# Reading a nanobody interface on a BolA family protein, one substitution at a time

The target is a BolA family transcriptional regulator from a Rickettsiales bacterium, and the sequence shown may be one domain of it.

Target sequence: MLEKKRIEEILNISFAPSFLQVIDNSKDHEGHVGVKGNHGETHFYIKMNSDLFKQLNKVQMHQKVYTVLKEEFDRGLHAVQLDLN

The site is mostly helical. Its greasy surface includes the target's Ile10, Ile13, Phe15, Leu52 and Val68, with Ala16 on a neighboring loop. Charged residues surround these: Glu9, Glu71 and Glu72 are acidic, while Arg6, Lys64 and Arg75 are basic.

The binder is a nanobody, a single antibody domain that reaches its target mainly through three loops, CDR1, CDR2 and CDR3. Its residues are numbered sequentially along the chain, not by an antibody scheme.

Starting binder sequence: QVQLVESGGGLVQPGGSLRLSCAASGFTISDYVMGWFRQDPGKEREFVAALRSSYGLTAYADSVKGRFTISRDNAKNTLYLQMNNPKPEDTAVYYCARLSDVFPVRDPYGYDYWGQGTQVTVSS

Computed backbone of the complex, before any changes:
Amino acid sequence: MLEKKRIEEILNISFAPSFLQVIDNSKDHEGHVGVKGNHGETHFYIKMNSDLFKQLNKVQMHQKVYTVLKEEFDRGLHAVQLDLN
Amino acid sequence: QVQLVESGGGLVQPGGSLRLSCAASGFTISDYVMGWFRQDPGKEREFVAALRSSYGLTAYADSVKGRFTISRDNAKNTLYLQMNNPKPEDTAVYYCARLSDVFPVRDPYGYDYWGQGTQVTVSS
Repeated sequence: MLEKKRIEEILNISFAPSFLQVIDNSKDHEGHVGVKGNHGETHFYIKMNSDLFKQLNKVQMHQKVYTVLKEEFDRGLHAVQLDLN
Repeated sequence: QVQLVESGGGLVQPGGSLRLSCAASGFTISDYVMGWFRQDPGKEREFVAALRSSYGLTAYADSVKGRFTISRDNAKNTLYLQMNNPKPEDTAVYYCARLSDVFPVRDPYGYDYWGQGTQVTVSS
């Protein structure tokens, strides 16, 4: 929850998106989900539309998202699935 | 040409308040992320606050959260930093700056235009 909220705040100020959806999929990537508690990799799905992506290809869009989320990766974010337009 | 001019610095007592202004010319602040940074002599610039003016979206350093407020007046093309309950640790030169591209708003290397700074001194 706190990681999700931080990610949303970062993306909002950085991209001013017209649409933003951030889903915490970390439970889907645990080896044995729910038996001994929640432990595993932090994974988020991000769908985002932003006028700042106009004129950019997919690689460029992804690179900008990774750039603004660098501190979150440093603090333990493992992976993101991106759907950017 | 782009210009940023800070004002409103000075001496303030702990627990008081002070408002800094940053008058912008040559561009419209509502089109950009604008930031406040501060610097002690011989140290790197430290992030204080950022605002995407057209959407009212803000970010703050943990050390100032709840005490400082970034705001703007788009009609005056002016950015503000309201400093409530300042502490001696807040003593620094304060700079306003404009973010040039999509970049981490807390990182000073993403900012392409800077004001000349205004000194804030919080008495001990």

In the starting design, CDR2 covers the target's Asn12 to Ala16 stretch. The binder's Arg52 hydrogen-bonds to the backbone of Ile13 and Ser14, Tyr55 rests on Ala16, and Leu57 covers Asn12 and Ile13. CDR3 supplies Asp101, Val102, Phe103, Pro104 and Val105, which meet Lys64, Phe15, Thr67, Val68 and Ile13.

Every judgment about binding below comes from a computer's prediction of the interface, and the structures are modelled too; nothing here has been measured. Each round is compared with the baseline, meaning the best design so far.

## Round 1: Val105Leu

Binder Val105, in CDR3, sits against the target's Ile13. What happens when this side chain becomes leucine, equally greasy but one carbon larger?

Result: the substitution is computed to be unfavorable, and the baseline stays as it was. Leu105 has no reliably predicted placement. The likely reason is size, if the space beside Ile13 suits valine more closely.

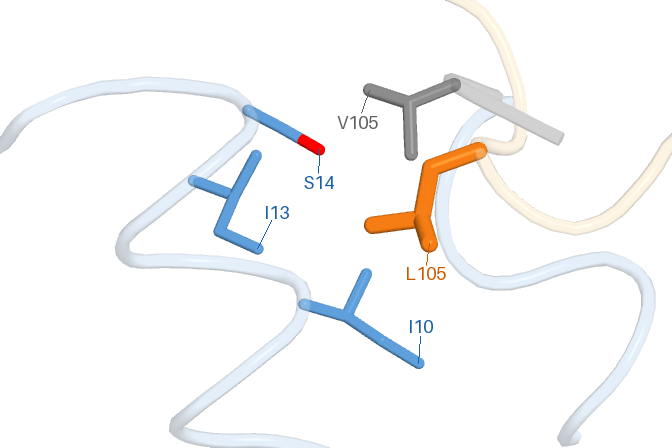
Close-up of Val105Leu, with the old side chain in gray, the new one in orange and the target's Ile10, Ile13 and Ser14 in blue. Only one of the repeated predictions is pictured each time, with dashes for its possible hydrogen bonds; the text follows the consensus of the predictions, so the two can differ.

## Round 2: Thr58Pro + Pro104Tyr

Thr58, in CDR2, makes only slight contact with the target's Ile13. Pro104, in CDR3, lies on Thr67 and Val68. Can proline replace the first while a large aromatic replaces the second?

Result: strongly unfavorable is how this pair is computed to be, so neither change is kept. The model places neither new side chain with confidence. Proline removes threonine's hydroxyl and tyrosine adds bulk, but the round cannot say which matters more.

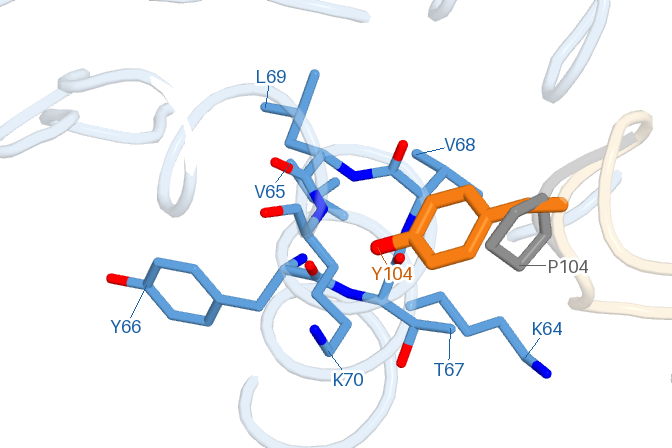
Close-up of Pro104Tyr, laid onto the earlier design's pose, with the target's Lys64 to Lys70 stretch.

## Round 3: Thr58Leu

Here Thr58 changes alone. Its contact with the target's Ile13 is slight, so does a larger, greasier leucine make more of that neighbor?

Result: it is computed to be strongly unfavorable, and Thr58 remains. No trustworthy position emerges for Leu58. Leucine is bulkier and lacks the hydroxyl, and either difference may be at fault.

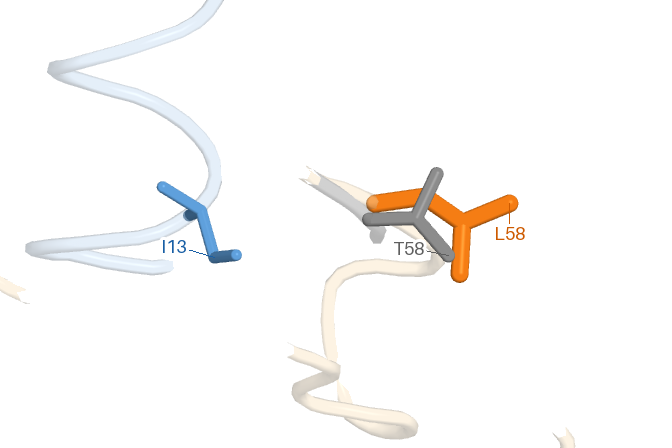
Close-up of Thr58Leu, laid onto the earlier design's pose, with the target's Ile13.

## Round 4: Tyr55Ile + Pro104Gln

Tyr55, in CDR2, covers the target's Ala16, and Pro104 lies on Thr67 and Val68. How does the interface respond when the aromatic becomes a branched aliphatic and the proline becomes a polar glutamine?

Result: together these are computed to be unfavorable, and the baseline is unchanged. Neither Ile55 nor Gln104 is confidently positioned. Glutamine may be too polar beside Val68, and isoleucine has no aromatic ring, but the two effects cannot be separated.

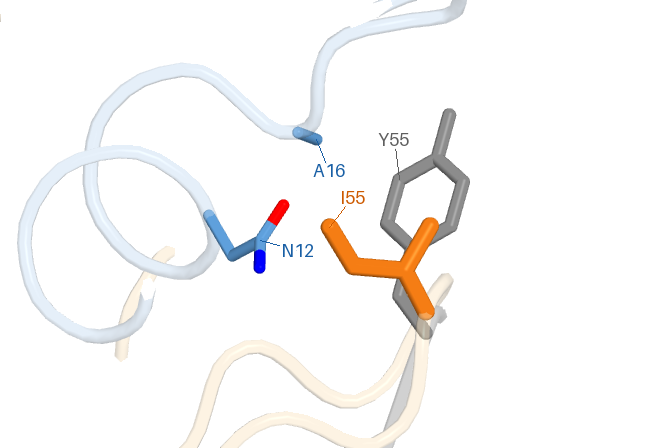
Close-up of Tyr55Ile, laid onto the earlier design's pose, with the target's Asn12 and Ala16.

## Round 5: Tyr55Phe

Tyr55 is tested alone, again starting from its contact with the target's Ala16. Phenylalanine keeps the ring and drops only the hydroxyl. Does that hydroxyl matter?

Result: its removal is computed to be unfavorable, so tyrosine stays. The placement of Phe55 is uncertain. The hydroxyl presumably contributes something, although the listed contact with Ala16 does not show what.

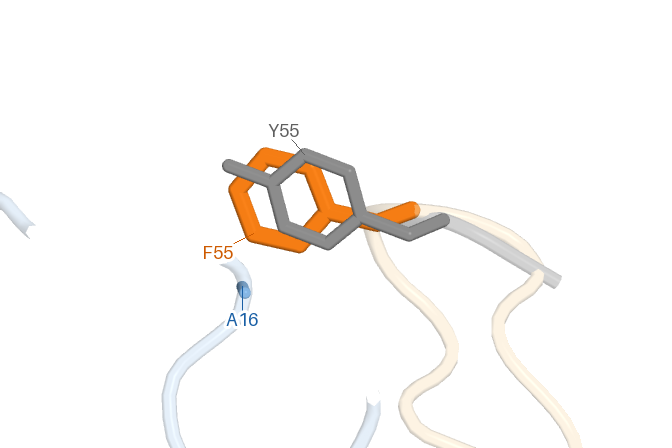
Close-up of Tyr55Phe, with the target's Ala16.

## Round 6: Val33Trp

Val33 is in CDR1 and only grazes the target's Ile13. Is there room here for tryptophan, the largest side chain of all?

Result: the substitution is computed to be strongly unfavorable and is not carried forward. Trp33 receives no dependable pose. Its sheer size is the likely problem.

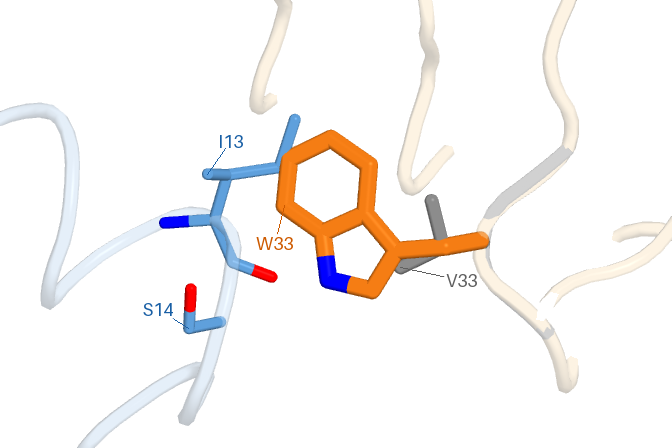
Close-up of Val33Trp, laid onto the earlier design's pose, with the target's Ile13 and Ser14.

## Round 7: Pro104Met

Pro104 still lies on the target's Thr67 and Val68. What does methionine do there, being longer, flexible and mostly greasy?

Result: this one is computed to be favorable, and Met104 joins the baseline. It keeps the contacts with Thr67 and Val68. Elsewhere, binder Ala59 now reaches Ile13 and Lys65 forms a salt bridge with Glu9, while Asp62 comes uncomfortably near that same acid. Leu57 loses Ile13, and Val102 loses Phe15 and Lys64. A flexible, greasy chain plausibly suits Val68, though the shifts elsewhere may contribute.

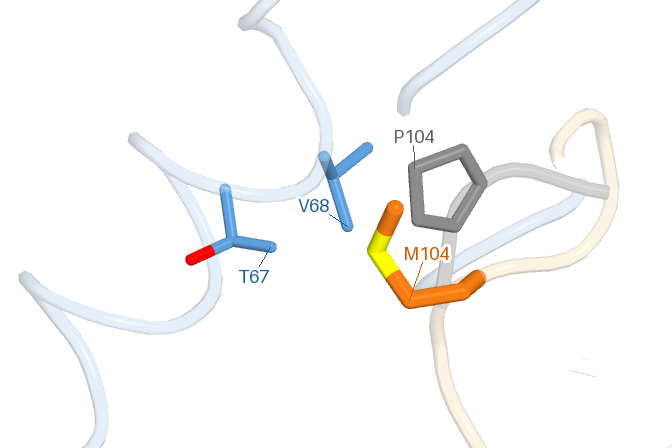
Close-up of Pro104Met, with the target's Thr67 and Val68.

## Round 8: Leu51Met + Leu57Phe

In the new baseline, Leu51 of CDR2 has no steady contact with the target, and Leu57 touches Ala16. If the first becomes methionine and the second phenylalanine, does the interface gain from the added reach?

Result: the pair is computed to be unfavorable, and both leucines return. Yet Phe57 covers Asn12, Ile13 and Ala16, Met51 grazes Ile13, and binder Asp62 gains a salt bridge with Arg75. Among the losses is the backbone hydrogen bond from binder Phe103 to Ser14. The contacts do not settle why the balance is negative, or which substitution is responsible.

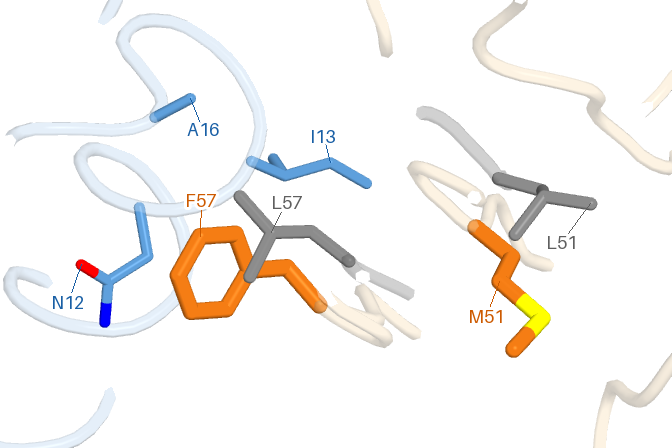
Close-up of Leu57Phe and Leu51Met, with the target's Asn12, Ile13 and Ala16.

## Round 9: Thr58Val + Met104Tyr

Thr58 has its slight contact with the target's Ile13, and Met104 lies on Thr67 and Val68. Valine is close to threonine in size but has no hydroxyl, and tyrosine is aromatic and rigid. Do they serve as well?

Result: no, for the combination is computed to be strongly unfavorable, and the baseline holds. Both new side chains lack a confident placement. The lost hydroxyl and the stiffer ring are each plausible causes, still entangled.

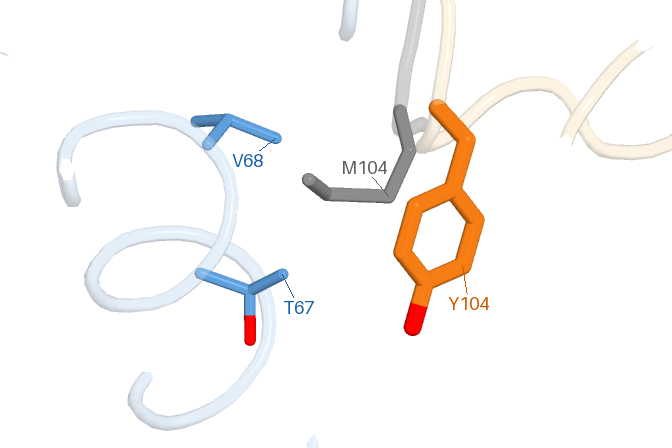
Close-up of Met104Tyr, with the target's Thr67 and Val68.

## Round 10: Phe103Ile

Phe103, in CDR3, touches the target's Phe15, Leu52, Leu56 and Lys64, and its backbone hydrogen-bonds to Ser14. Can a smaller, branched isoleucine fill the same role?

Result: the swap is computed to be strongly unfavorable, and Phe103 stays. Ile103 cannot be placed with confidence. It is greasy too, so the loss of the broad aromatic ring is the likelier explanation.

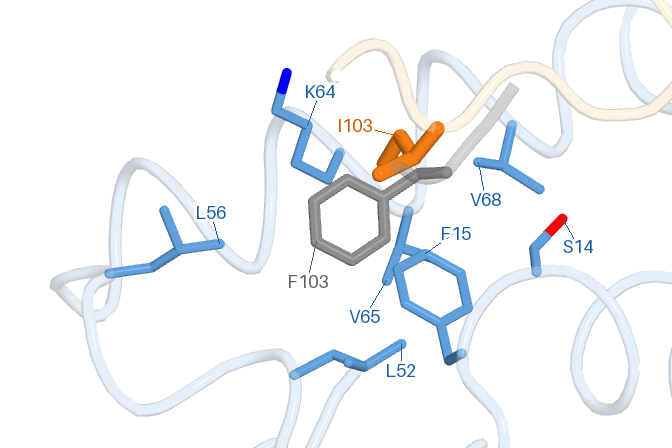
Close-up of Phe103Ile, laid onto the earlier design's pose, with target residues including Phe15, Leu52, Leu56 and Lys64.

## Round 11: Phe103Met

The same Phe103, with the same contacts on Phe15, Leu52, Leu56 and Lys64, now becomes methionine. Is length without a ring enough?

Result: again the change is computed to be strongly unfavorable, and the baseline does not move. Met103 has no well-supported position. This fits the idea that an aromatic ring is needed here.

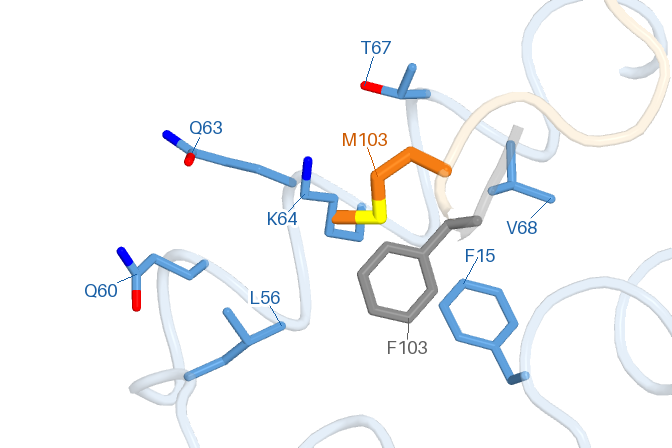
Close-up of Phe103Met, laid onto the earlier design's pose, with target residues including Phe15, Leu56, Lys64 and Val68.

## Round 12: Arg52Leu

The side chain of Arg52, in CDR2, hydrogen-bonds to the backbone of the target's Ile13 and Ser14. What if a greasy leucine takes its place near Ile13?

Result: this is computed to be strongly unfavorable, so arginine is retained. The pose of Leu52 is not reliable. Leucine's side chain cannot hydrogen-bond, which probably explains much of the loss.

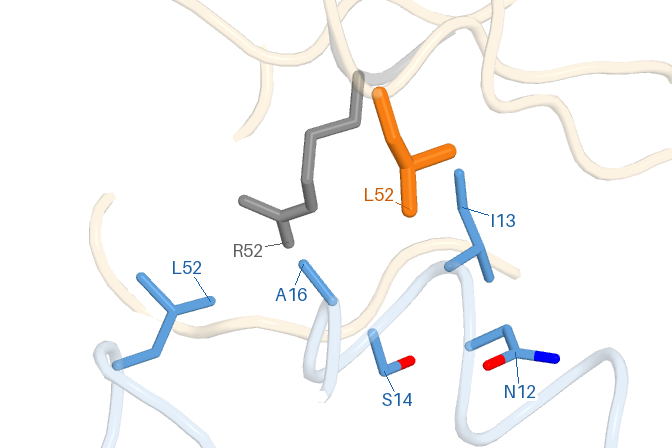
Close-up of Arg52Leu, laid onto the earlier design's pose, with the target's Asn12, Ile13, Ser14, Ala16 and Leu52.

## Round 13: Val33Ile

Val33, in CDR1, has no steady contact with the target in the current baseline. Does isoleucine, just one carbon larger, change that?

Result: the substitution is computed to be favorable, and Ile33 enters the baseline. It now rests on the target's Ile13, as does binder Arg52. Leu57 trades Ala16 for Asn12 and Ile13, Asp62 is no longer close to Glu9, and Val102 leaves Leu52. A modest increase in greasy surface probably helps.

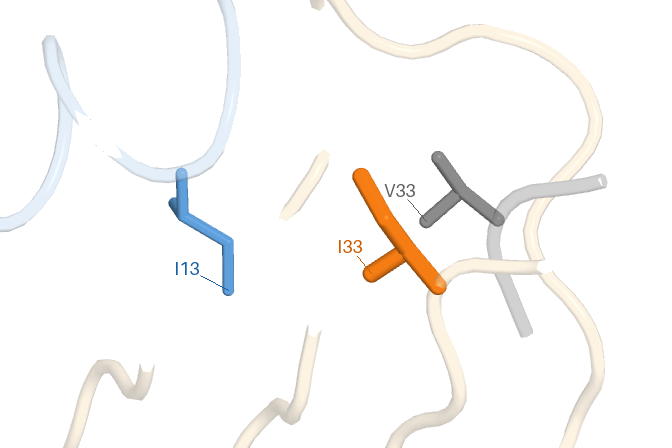
Close-up of Val33Ile, with the target's Ile13.

## Round 14: Leu57Phe + Ala59Val

Both positions are in CDR2. Leu57 touches the target's Asn12 and Ile13, and Ala59 touches Glu9 and Ile13. What follows from enlarging both, one to an aromatic and the other to a branched aliphatic?

Result: the pair is computed to be strongly favorable, and both substitutions are carried forward. Phe57 adds Ala16 to its contacts, and Val59 adds Ile10. Binder Arg106 also hydrogen-bonds to the backbone of Val68 and meets Glu71, while Tyr60 loses its backbone hydrogen bond to Glu9. More greasy surface is a sensible explanation, but credit belongs to the pair.

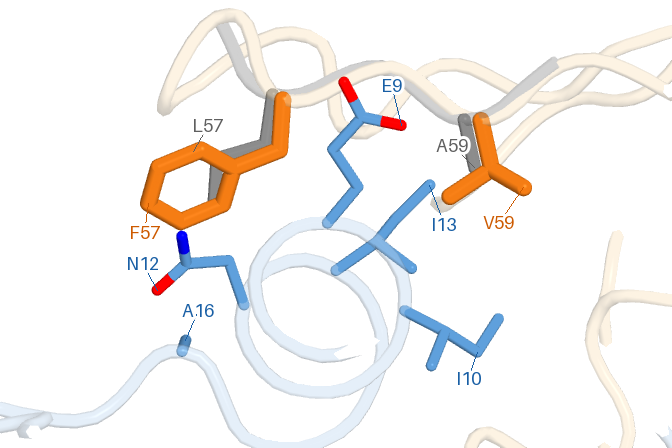
Close-up of Leu57Phe and Ala59Val, with the target's Glu9, Ile10, Asn12, Ile13 and Ala16.

## Round 15: Thr58Gly

Thr58 now lightly touches the target's Glu9 and Ile13. Does the interface miss this side chain if glycine removes it?

Result: its removal is computed to be strongly unfavorable, and Thr58 stays. Gly58 is not confidently posed. So slight a contact does not account for so large an effect; glycine's added flexibility may contribute.

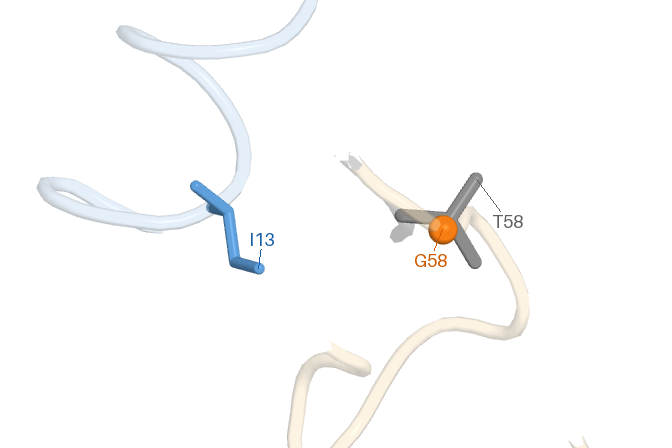
Close-up of Thr58Gly, laid onto the earlier design's pose, with the target's Ile13.

## Round 16: Thr58His

Thr58, still lightly touching Glu9 and Ile13, becomes histidine. Is a larger polar side chain acceptable?

Result: this too is computed to be strongly unfavorable, leaving the baseline intact. His58 has no clear placement. Polarity alone is evidently not sufficient in the model, and histidine's bulk may be the obstacle.

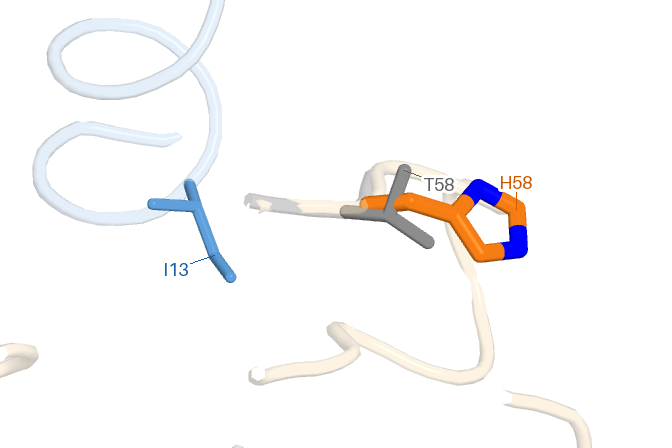
Close-up of Thr58His, laid onto the earlier design's pose, with the target's Ile13.

## Round 17: Val105His

Val105 touches the target's Ile10 and Ile13. Does histidine, larger and able to hydrogen-bond, improve on it?

Result: the substitution is computed to be unfavorable, and valine remains. His105 keeps both isoleucine contacts and even gains a hydrogen bond to Ser14, but binder Asp62 loses its salt bridge with Arg6. Putting a polar ring against two isoleucines may cost more than the new bond returns.

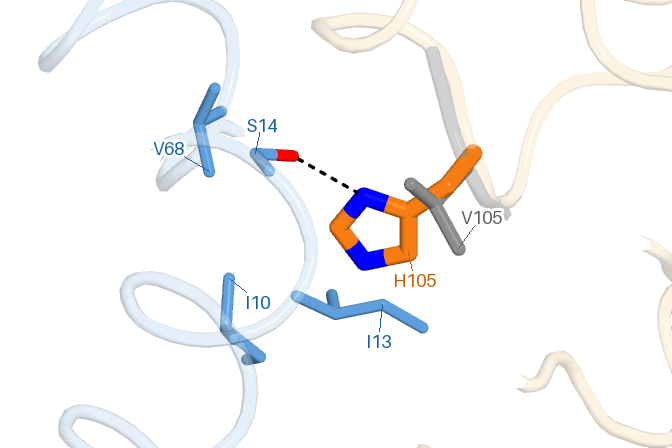
Close-up of Val105His, with the target's Ile10, Ile13, Ser14 and Val68.

## The final design

The best design is the one set in Round 14. It carries Val33Ile, Leu57Phe, Ala59Val and Pro104Met, and is computed to be strongly favorable relative to the start.

Final binder sequence: QVQLVESGGGLVQPGGSLRLSCAASGFTISDYIMGWFRQDPGKEREFVAALRSSYGFTVYADSVKGRFTISRDNAKNTLYLQMNNPKPEDTAVYYCARLSDVFMVRDPYGYDYWGQGTQVTVSS

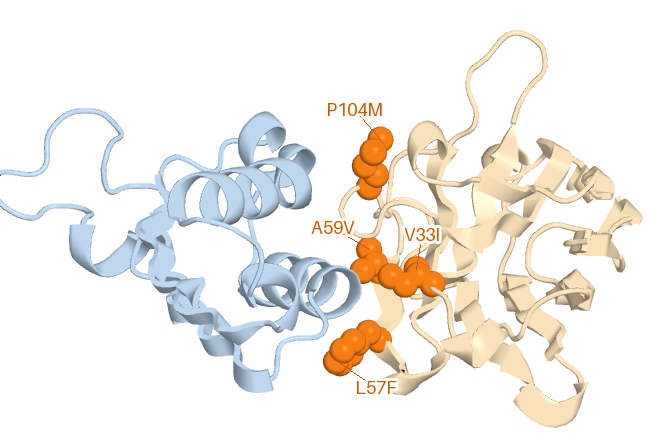
The whole final complex, with the target in pale blue, the binder in pale orange and the side chains that differ from the start as orange spheres.

## What this target wants from a binder

The predictions favor a greasy CDR2 and CDR1 surface around the target's Ile13. Position 33 wants a medium aliphatic: isoleucine is favored over valine, and tryptophan is too much. Phenylalanine at 57 with valine at 59 works as a pair, though phenylalanine at 57 did not help when it came with methionine at 51 in an earlier baseline.

Some positions are best left alone. Arginine at 52 holds the backbone of Ile13 and Ser14, and tyrosine at 55 is preferred even to phenylalanine. Threonine at 58 resists every replacement tried, greasy, polar or absent, though proline and valine were tested only alongside tyrosine at 104.

In CDR3, position 103 needs its aromatic ring among Phe15, Leu52, Lys64 and Val68. Position 105 wants compact valine against Ile10 and Ile13, not leucine or histidine. At 104, flexible methionine is favored over proline; tyrosine and glutamine fared poorly, but only in combinations.

Charge completes the modelled interface. Binder Asp62 pairs with Arg6 and Arg75, Lys65 with Glu9, and Arg106 with Glu71 and Glu72. None of these three was itself substituted, so their importance is inferred from contacts alone. The main things to avoid are oversized side chains beside Ile13, loss of the ring at 103 and loss of the hydrogen-bonding arginine at 52.